The starting design is a 113-residue nanobody directed at an ArsR family transcriptional regulator, or possibly one domain of it, from a Candidatus Woesearchaeota archaeon. Every structure and binding outcome here comes from modelling the complex, not from measurement.

Target sequence: MPKIGEKKIKKIKEEVLALLYDSPMNPLFTSKIADEIIRDEEFTLKILKELYTDGLINEIKTNQTGREFLARRKWTLKPTVYAQYKQLINH

Starting binder: QVQLQESGGGLVQPGGSLRLSCAASGTDYGPSNMGWYRQAPGKERELVASIDTDGSTDYAESVEGRFTISRDNVKNTLYLQMNSLKPEDTAMYYCRDYYYESWGQGTQVTVSS

Here is the predicted structure of the unmutated complex.
């Protein structure tokens, strides 16, 4: 059963994208994003994976990444997405 | 801390080729998502190419088909092969490690007509 309506999910996704737009050169940890949107990390990771599947954001991890680093993944907008948003906002 | 050292820049004629290298070092360094950026005088630093840990690559439209990013995970070295160079490619080129948020000092590429 869905616990949050589709409209609320879309708004939460927009909040995440805005947060990442404000930090284009410095990827953010899942835990930091969760703190900023006031949600738990498991829910936040689900949102981030959906945005990743939609082709909007990149997942940043190391080659040493095992399962113990899942919560320490970092996220950033894809550069082409950032460029599009920057162009729209500045015009 | 992670240290990045670029090399391979220089002066080249239009249509020429260069290969940039970025050696990564540091305690417990493991390669992550990395990229090449460039900055021409008076312009913002812009992404040129990136590679993630599974080898997936992405390129700026202006360089796609001409530049190739690659990485040697044993040597912890990131490469940028630049072919068919144009005067517009003249810039300081920087190596970036996204996880450790490290930048190199840059290597100058000059394409003179």
């Amino acid at each position: 059963m869905p616990k949050i309506g589709e409209k609320k999910i879309k708004k939460i996704k927009e909040e995440v994208l805005a947060l990442l737009y404000d930090s284009p050169m410095n990827p953010l940890f899942t835990s930091k994003i969760a703190d900023e949107i006031i949600r738990d990390e498991e829910f936040t990771l689900k949102i981030l994976k959906e945005l990743y599947t939609d082709g909007l954001i990149n997942e940043i991890k190391t080659n040493q990444t095992g399962r113990e680093f899942l919560a320490r993944r970092k996220w950033t907008l894809k550069p082409t997405v950032y460029a599009q948003y920057k162009q729209l906002i500045n015009h | 801390q992670v240290q990045l050292q670029e090399s391979g820049g220089g002066l080249v004629q239009p249509g020429g080729s260069l290969r940039l290298s970025c050696a990564a070092s540091g305690t417990d360094y493991g390669p992550s998502n990395m990229g090449w950026y460039r900055q021409a005088p008076g312009k913002e630093r812009e992404l040129v190419a990136s590679i993630d840990t599974d080898g997936s690559t992405d390129y700026a439209e202006s360089v796609e088909g001409r530049f190739t990013i690659s990485r040697d995970n044993v040597k912890n070295t990131l490469y940028l092969q630049m072919n068919s160079l144009k005067p517009e490619d003249t810039a300081m080129y920087y190596c970036r490690d996204y996880y450790y948020e490290s930048w190199g000092q840059g290597t100058q590429v000059t394409v003179s007509s």

Numbering runs sequentially along each chain, without an antibody scheme. The binder's CDR1 lies along target residues 59 to 63, while CDR3 covers the target's Ile60 to Thr62, Lys74 and the loop from Met25 to Pro27. In the framework, Tyr37 and Trp103 rest on target Met25, Leu47 meets target Pro79, and Glu44 pairs with target Lys86. This design is the current lead until a mutant beats it.

## Mutant 1

The binder's Asn33 hydrogen-bonds to the backbone of target Glu59 and lies against target Ile60; Ser56 has no steady contact. Would N33D with S56E make the complex more or less stable?

Prediction: Less stable. The mutant finds no reliable pose. Aspartate cannot donate asparagine's hydrogen bond and brings negative charge near target Glu59, though S56E may contribute too.

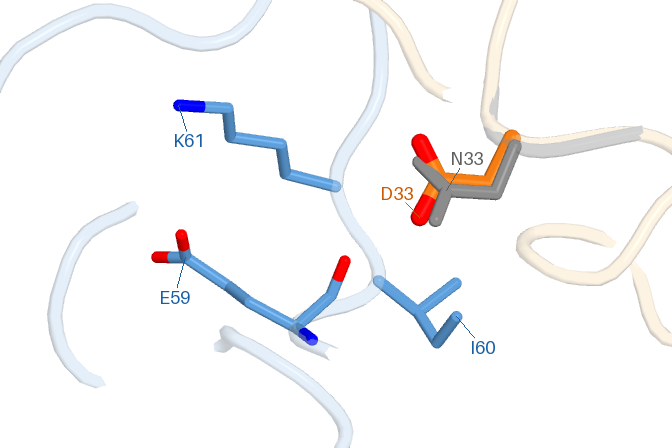
N33D on the earlier pose near target Glu59, Ile60 and Lys61, with the old side chain gray, the new orange and the target blue. Each close-up shows one of several predicted models, with close polar atoms joined by dashes; only those that persist from model to model count as bonds in the text.

## Mutant 2

The binder's Pro31 makes a backbone hydrogen bond with target Asn63. Tyr99 lies against target Ile60, Lys61, Thr62 and Lys74, with a backbone hydrogen bond to the last. Should we expect P31L with Y99F to boost binding?

Prediction: No, expect a decline. The placement becomes uncertain. Losing proline's rigidity or tyrosine's hydroxyl could be responsible.

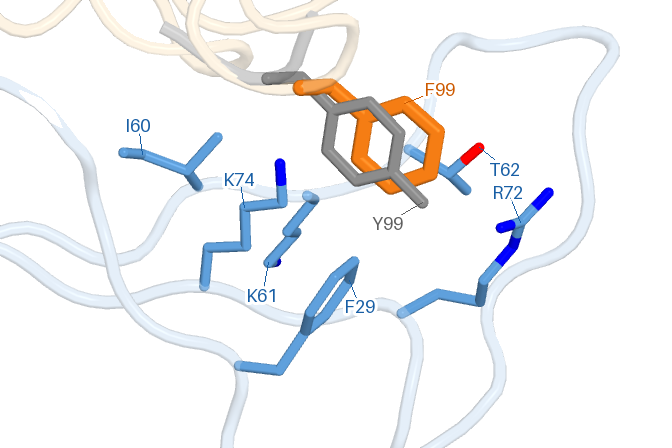
Y99F among target Phe29, Ile60, Lys61, Thr62, Arg72 and Lys74.

## Mutant 3

The binder's Tyr29 has no lasting contact, and Ser32 rests on target Thr62. What is the verdict on Y29R with S32A?

Prediction: Unfavourable; binding goes down. No clear docking emerges. Alanine removes a hydroxyl beside target Thr62, and arginine adds charge against an already basic target; either might matter.

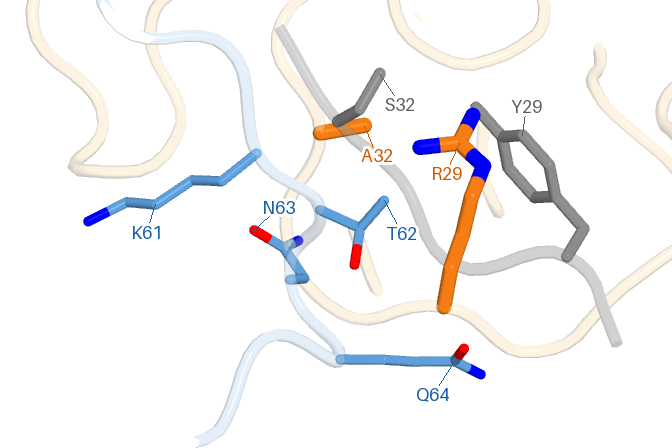
Y29R and S32A on the earlier pose, by target Lys61 to Gln64.

## Mutant 4

The binder's Pro31 and Ser32 meet target Asn63 and Thr62, respectively. Does P31N with S32Q bind more strongly than the current lead?

Prediction: No, binding weakens. The model cannot settle on a pose. A looser CDR1 or crowding by the longer glutamine are both plausible causes.

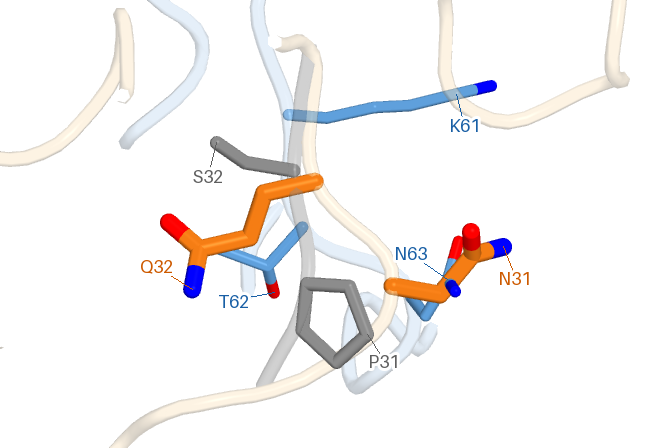
P31N and S32Q on the earlier pose, beside target Lys61, Thr62 and Asn63.

## Mutant 5

The binder's Asn33 touches target Ile60 and the Glu59 backbone, while Asp54 has no steady partner. Would N33T with D54N be an upgrade?

Prediction: Yes, an upgrade. Thr33 keeps the Ile60 contact without the hydrogen bond, and Asn54 remains unengaged. Binder Glu101 gains packing on target Asn26, while Thr53 leaves target Lys61. Threonine's branched shape may suit this strand, but the edits cannot be credited separately. Both carry forward.

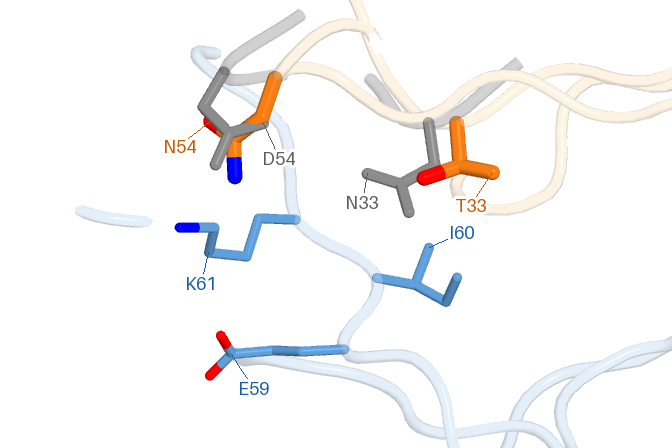
N33T and D54N, with target Glu59, Ile60 and Lys61.

## Mutant 6

In the current lead, Tyr100 packs against and hydrogen-bonds to target Thr62. Glu101 touches target Asn26 and forms a salt bridge with target Lys74. Would we regret ordering Y100S with E101W?

Prediction: Probably; binding gets much worse. No dependable pose remains. Serine offers little packing surface and tryptophan cannot pair with lysine, so two supports may disappear together.

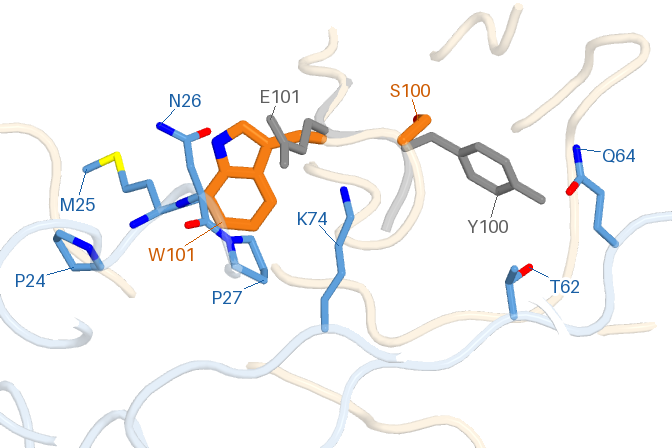
Y100S and E101W on the earlier pose, near target Asn26, Thr62 and Lys74.

## Mutant 7

The binder's Tyr98 sits against target Pro27 and Ile60. With Y98M, would the complex be more or less stable?

Prediction: Much more stable. Met98 keeps only the Ile60 contact, but CDR1's bonding shifts: Ser32 gains a hydrogen bond to target Thr62, and Thr33 bonds to the backbone of target Lys61. The backbones of binder Gly30 and Pro31 give up bonds to Thr62, as does Arg96 to target Asn26. A slimmer, flexible hydrophobic side chain probably lets the neighbouring loop seat better. Y98M joins the current lead.

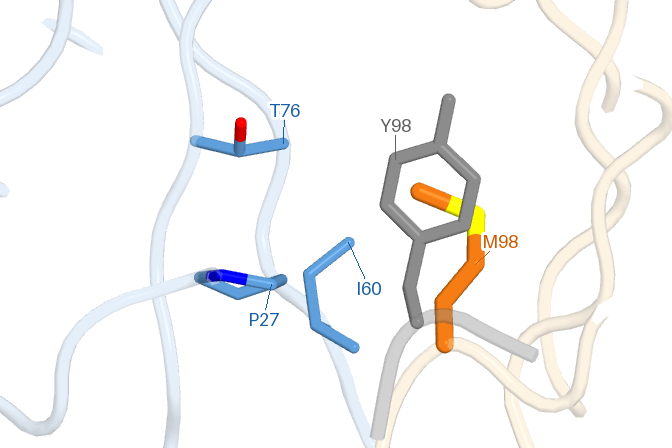
Y98M beside target Pro27, Ile60 and Thr76.

## Mutant 8

The binder's Asp58 hydrogen-bonds to target Asn58 and both packs and forms a salt bridge with target Lys78. Is D58Q likely to boost binding?

Prediction: No, expect a steep decline. The model no longer places the binder with confidence. Glutamine is neutral and longer, so it forfeits the salt bridge and probably misaligns the hydrogen bond.

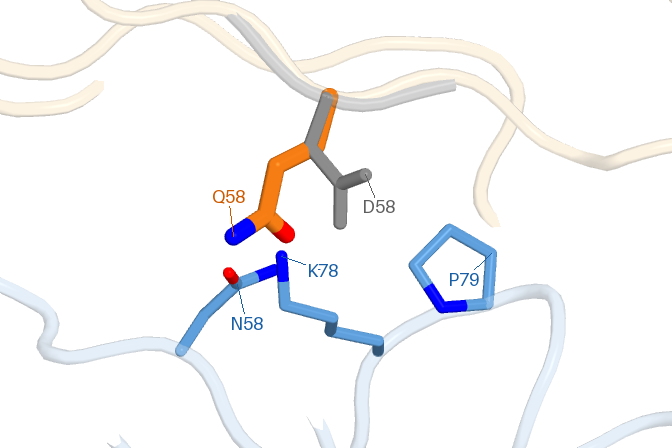
D58Q on the earlier pose, by target Asn58, Lys78 and Pro79.

## Mutant 9

The binder's Tyr29 now rests on target Gln64, and Asn54 grazes target Lys61. How would you judge Y29L with N54W?

Prediction: Strongly unfavourable; binding drops. No convincing arrangement is found. Tryptophan may be too bulky beside target Lys61 and Glu68, although this pair alone cannot assign blame.

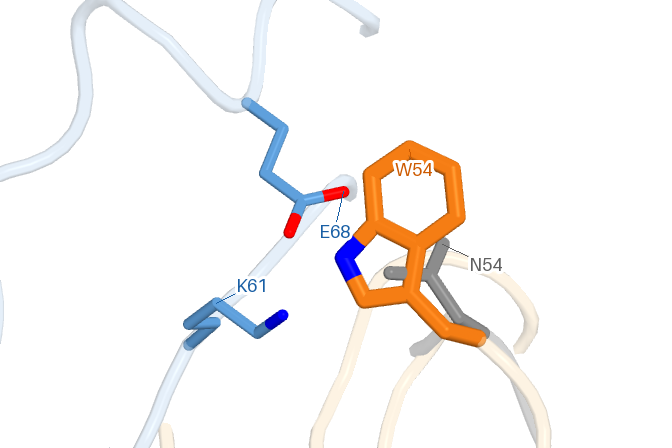
N54W on the earlier pose, near target Lys61 and Glu68.

## Mutant 10

The binder's Tyr99 touches target Ile60, Lys61, Thr62, Arg72 and Lys74, and hydrogen-bonds to the Arg72 backbone. Tyr100 covers target Thr62 and Gln64. Does Y99F with Y100M outdo the current lead?

Prediction: No, binding weakens. Phe99 keeps most of the packing and adds target Phe29, but loses Arg72; Met100 only brushes Gln64. Binder Thr53 trades target Glu68 for Asn63, Glu101 loses a hydrogen bond to target Asn26, and Pro31 gains one to Thr62. The missing hydroxyl at 99 and the missing ring at 100 are both suspects.

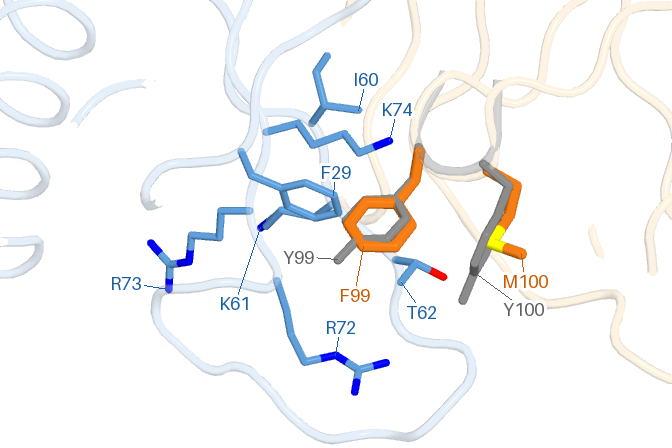
Y99F and Y100M, with target Phe29, Ile60, Thr62, Arg72 and Lys74.

## Mutant 11

The binder's Tyr29 lies against target Gln64. Would Y29L alone be an upgrade?

Prediction: No, more of a wash. Leu29 has no steady contact, while binder Tyr100 gains a hydrogen bond to Gln64. This points to N54W as the likely problem in mutant 9.

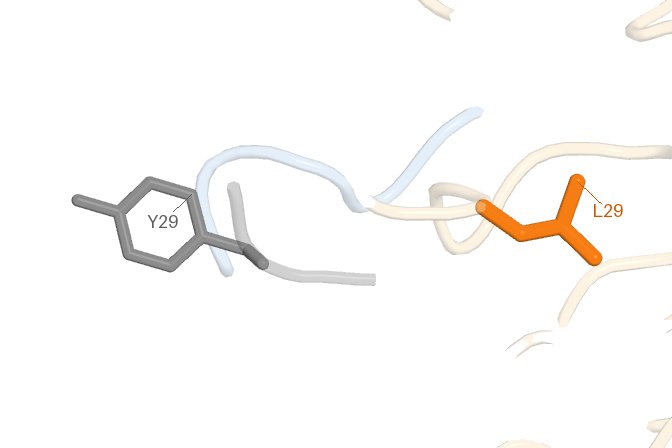
Y29L, with the old binder laid onto the new pose and no target residue close enough to draw.

## Mutant 12

Y29S puts a small polar residue where the binder's tyrosine meets target Gln64. Would ordering it be a cause for regret?

Prediction: Not really; binding is essentially unchanged. Ser29 only skims Gln64, suggesting that the ring's packing adds little.

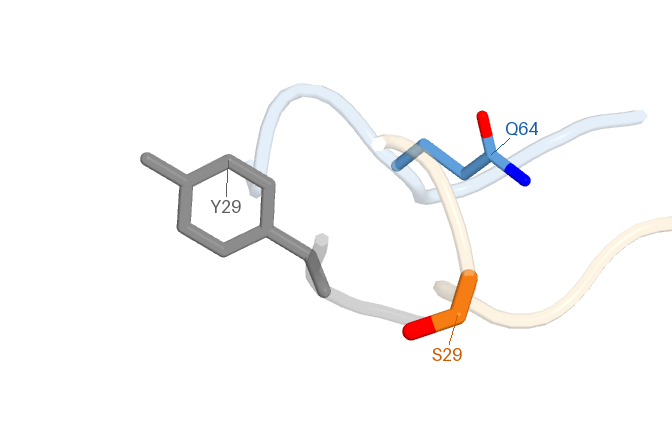
Y29S near target Gln64, with the old binder laid onto the new pose.

## Mutant 13

The binder's Tyr99 sits between target residues 60 to 62 and Arg72 and Lys74, while Tyr100 covers target Thr62 and Gln64. Would Y99W with Y100G make the complex more or less stable?

Prediction: Much less stable. Trp99 also reaches target Phe29 and Arg73 but loses the Arg72 hydrogen bond, and Gly100 has no lasting contact. Binder Glu101 leaves target Asn26, and Thr53 loses packing on target Glu68. The larger ring apparently cannot offset these losses, and glycine may loosen CDR3.

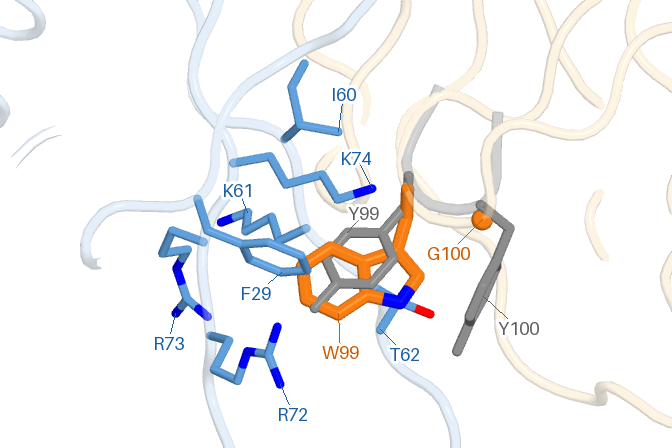
Y99W and Y100G, with target Phe29, Ile60, Thr62 and Arg72 to Lys74.

## Mutant 14

The binder's Tyr29 rests on target Gln64, which Asp97 just reaches. Should Y29F with D97K boost binding?

Prediction: No, expect a sharp decline. The docking becomes unreliable. Since position 29 tolerates leucine and serine, the charge reversal is the likelier cause, perhaps by disturbing CDR3; the faint contact does not explain it.

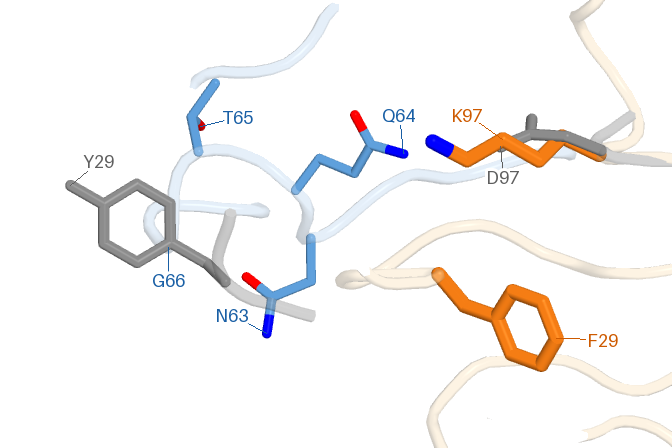
Y29F and D97K on the earlier pose, by target Asn63 to Gly66.

## Mutant 15

The binder's Ser32 packs on and hydrogen-bonds to target Thr62. Thr33 touches target Ile60 and bonds to the Lys61 backbone. What verdict does S32T with T33E earn?

Prediction: Strongly unfavourable; binding falls. No trustworthy pose results. As in mutant 1, an acid at 33 may be repelled by target Glu59, though the extra methyl at 32 could also crowd the strand.

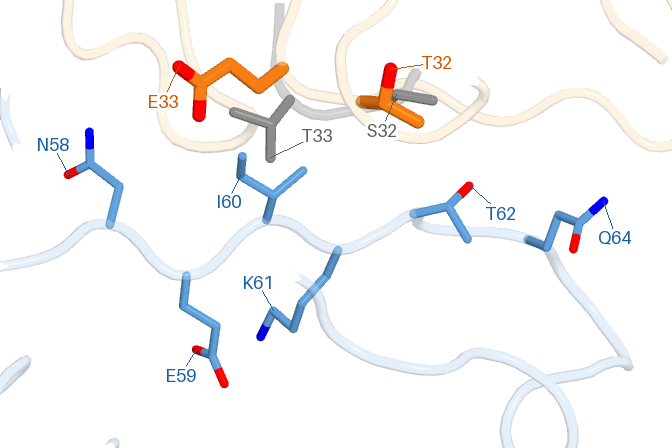
S32T and T33E beside target Glu59, Ile60, Lys61 and Thr62.

## Mutant 16

Y29F removes only the hydroxyl from the binder ring that lies on target Gln64. Does it strengthen binding?

Prediction: No; binding roughly matches the current lead. Phe29 keeps no steady contact, yet little changes. That further implicates D97K in mutant 14.

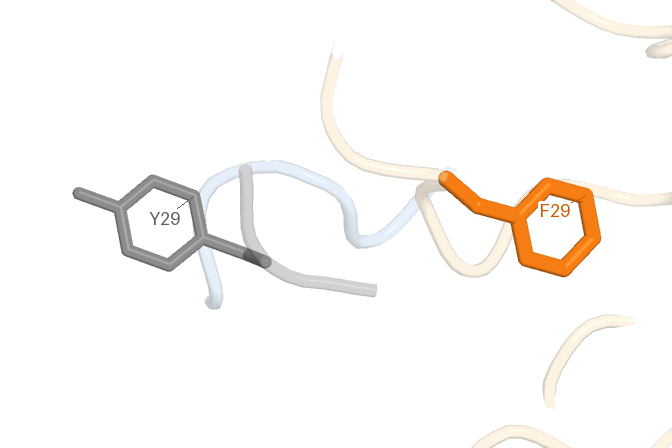
Y29F, with the old binder laid onto the new pose and no target residue near enough to show.

## Mutant 17

The binder's Ser32 hydrogen-bonds to target Thr62, and Ser50 lightly touches target Asn58. Would S32M with S50D be an upgrade?

Prediction: No, a major downgrade. Asp50 gains a hydrogen bond to Asn58, but Met32 merely brushes target Lys61 and Thr62. Binder Glu44 loses its salt bridge to target Lys86, and Thr53 its packing on target Thr62 and Glu68. Methionine may be too long here, although S50D could share the blame.

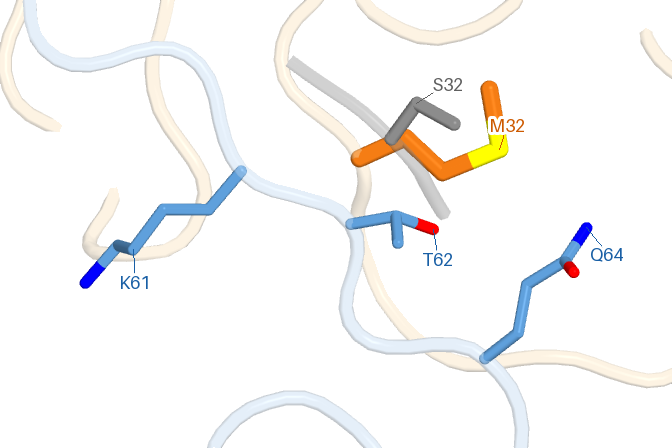
S32M near target Lys61, Thr62 and Gln64.

## Mutant 18

The binder's Tyr99 packs against target Ile60 to Thr62, Arg72 and Lys74, and hydrogen-bonds to the Arg72 backbone. Is Y99S an order we would regret?

Prediction: Probably; binding gets far worse. The binder has no well-defined placement. Serine keeps a hydroxyl but is presumably too short to fill the site or reach Arg72.

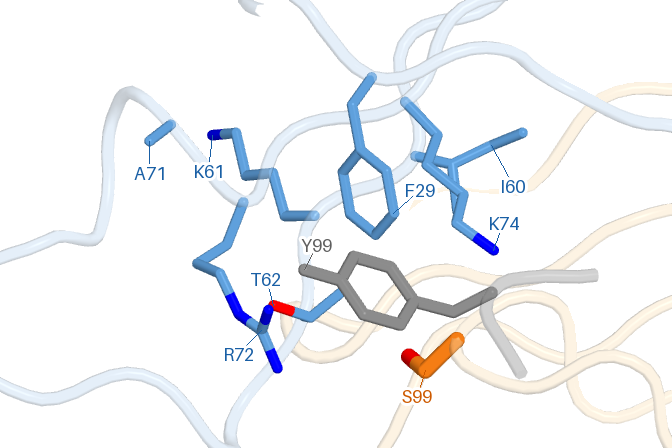
Y99S among target Phe29, Ile60, Thr62, Arg72 and Lys74.

## What the target wants

The best design is mutant 7, carrying N33T, D54N and Y98M. It is predicted to bind far better than the start, with a confidently modelled interface.

Final binder: QVQLQESGGGLVQPGGSLRLSCAASGTDYGPSTMGWYRQAPGKERELVASIDTNGSTDYAESVEGRFTISRDNVKNTLYLQMNSLKPEDTAMYYCRDMYYESWGQGTQVTVSS

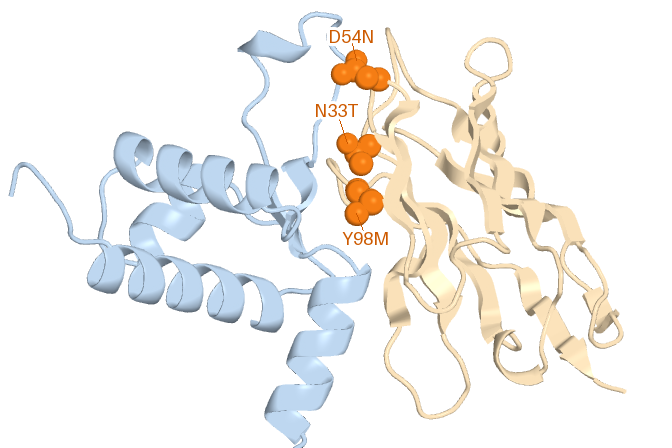
The final complex, with the target pale blue, the binder pale orange and the changed side chains as orange spheres.

The predictions favor a close fit along the target's Ile60 to Thr62. On the binder, that means methionine over tyrosine at 98, and tyrosine at 99, whose ring packs broadly while its hydroxyl can reach the Arg72 backbone. They also favor small hydroxyl-bearing residues in CDR1, Ser32 and Thr33, along with Pro31 and Tyr100, although these were only changed in pairs.

Around this core, the models favor binder acids facing target lysines: Asp58 with Lys78, supported by a single edit, and Glu101 with Lys74, supported less directly. The framework contacts with target Met25, Pro79 and Lys86 persist in the final design but are untested. Binder position 29 accepts leucine, serine or phenylalanine without predicted gain or loss.

The predictions argue against shrinking Tyr99 or replacing Asp58 with glutamine and, from paired edits, against acids at 33, larger residues at 32, tryptophan at 54 and lysine at 97.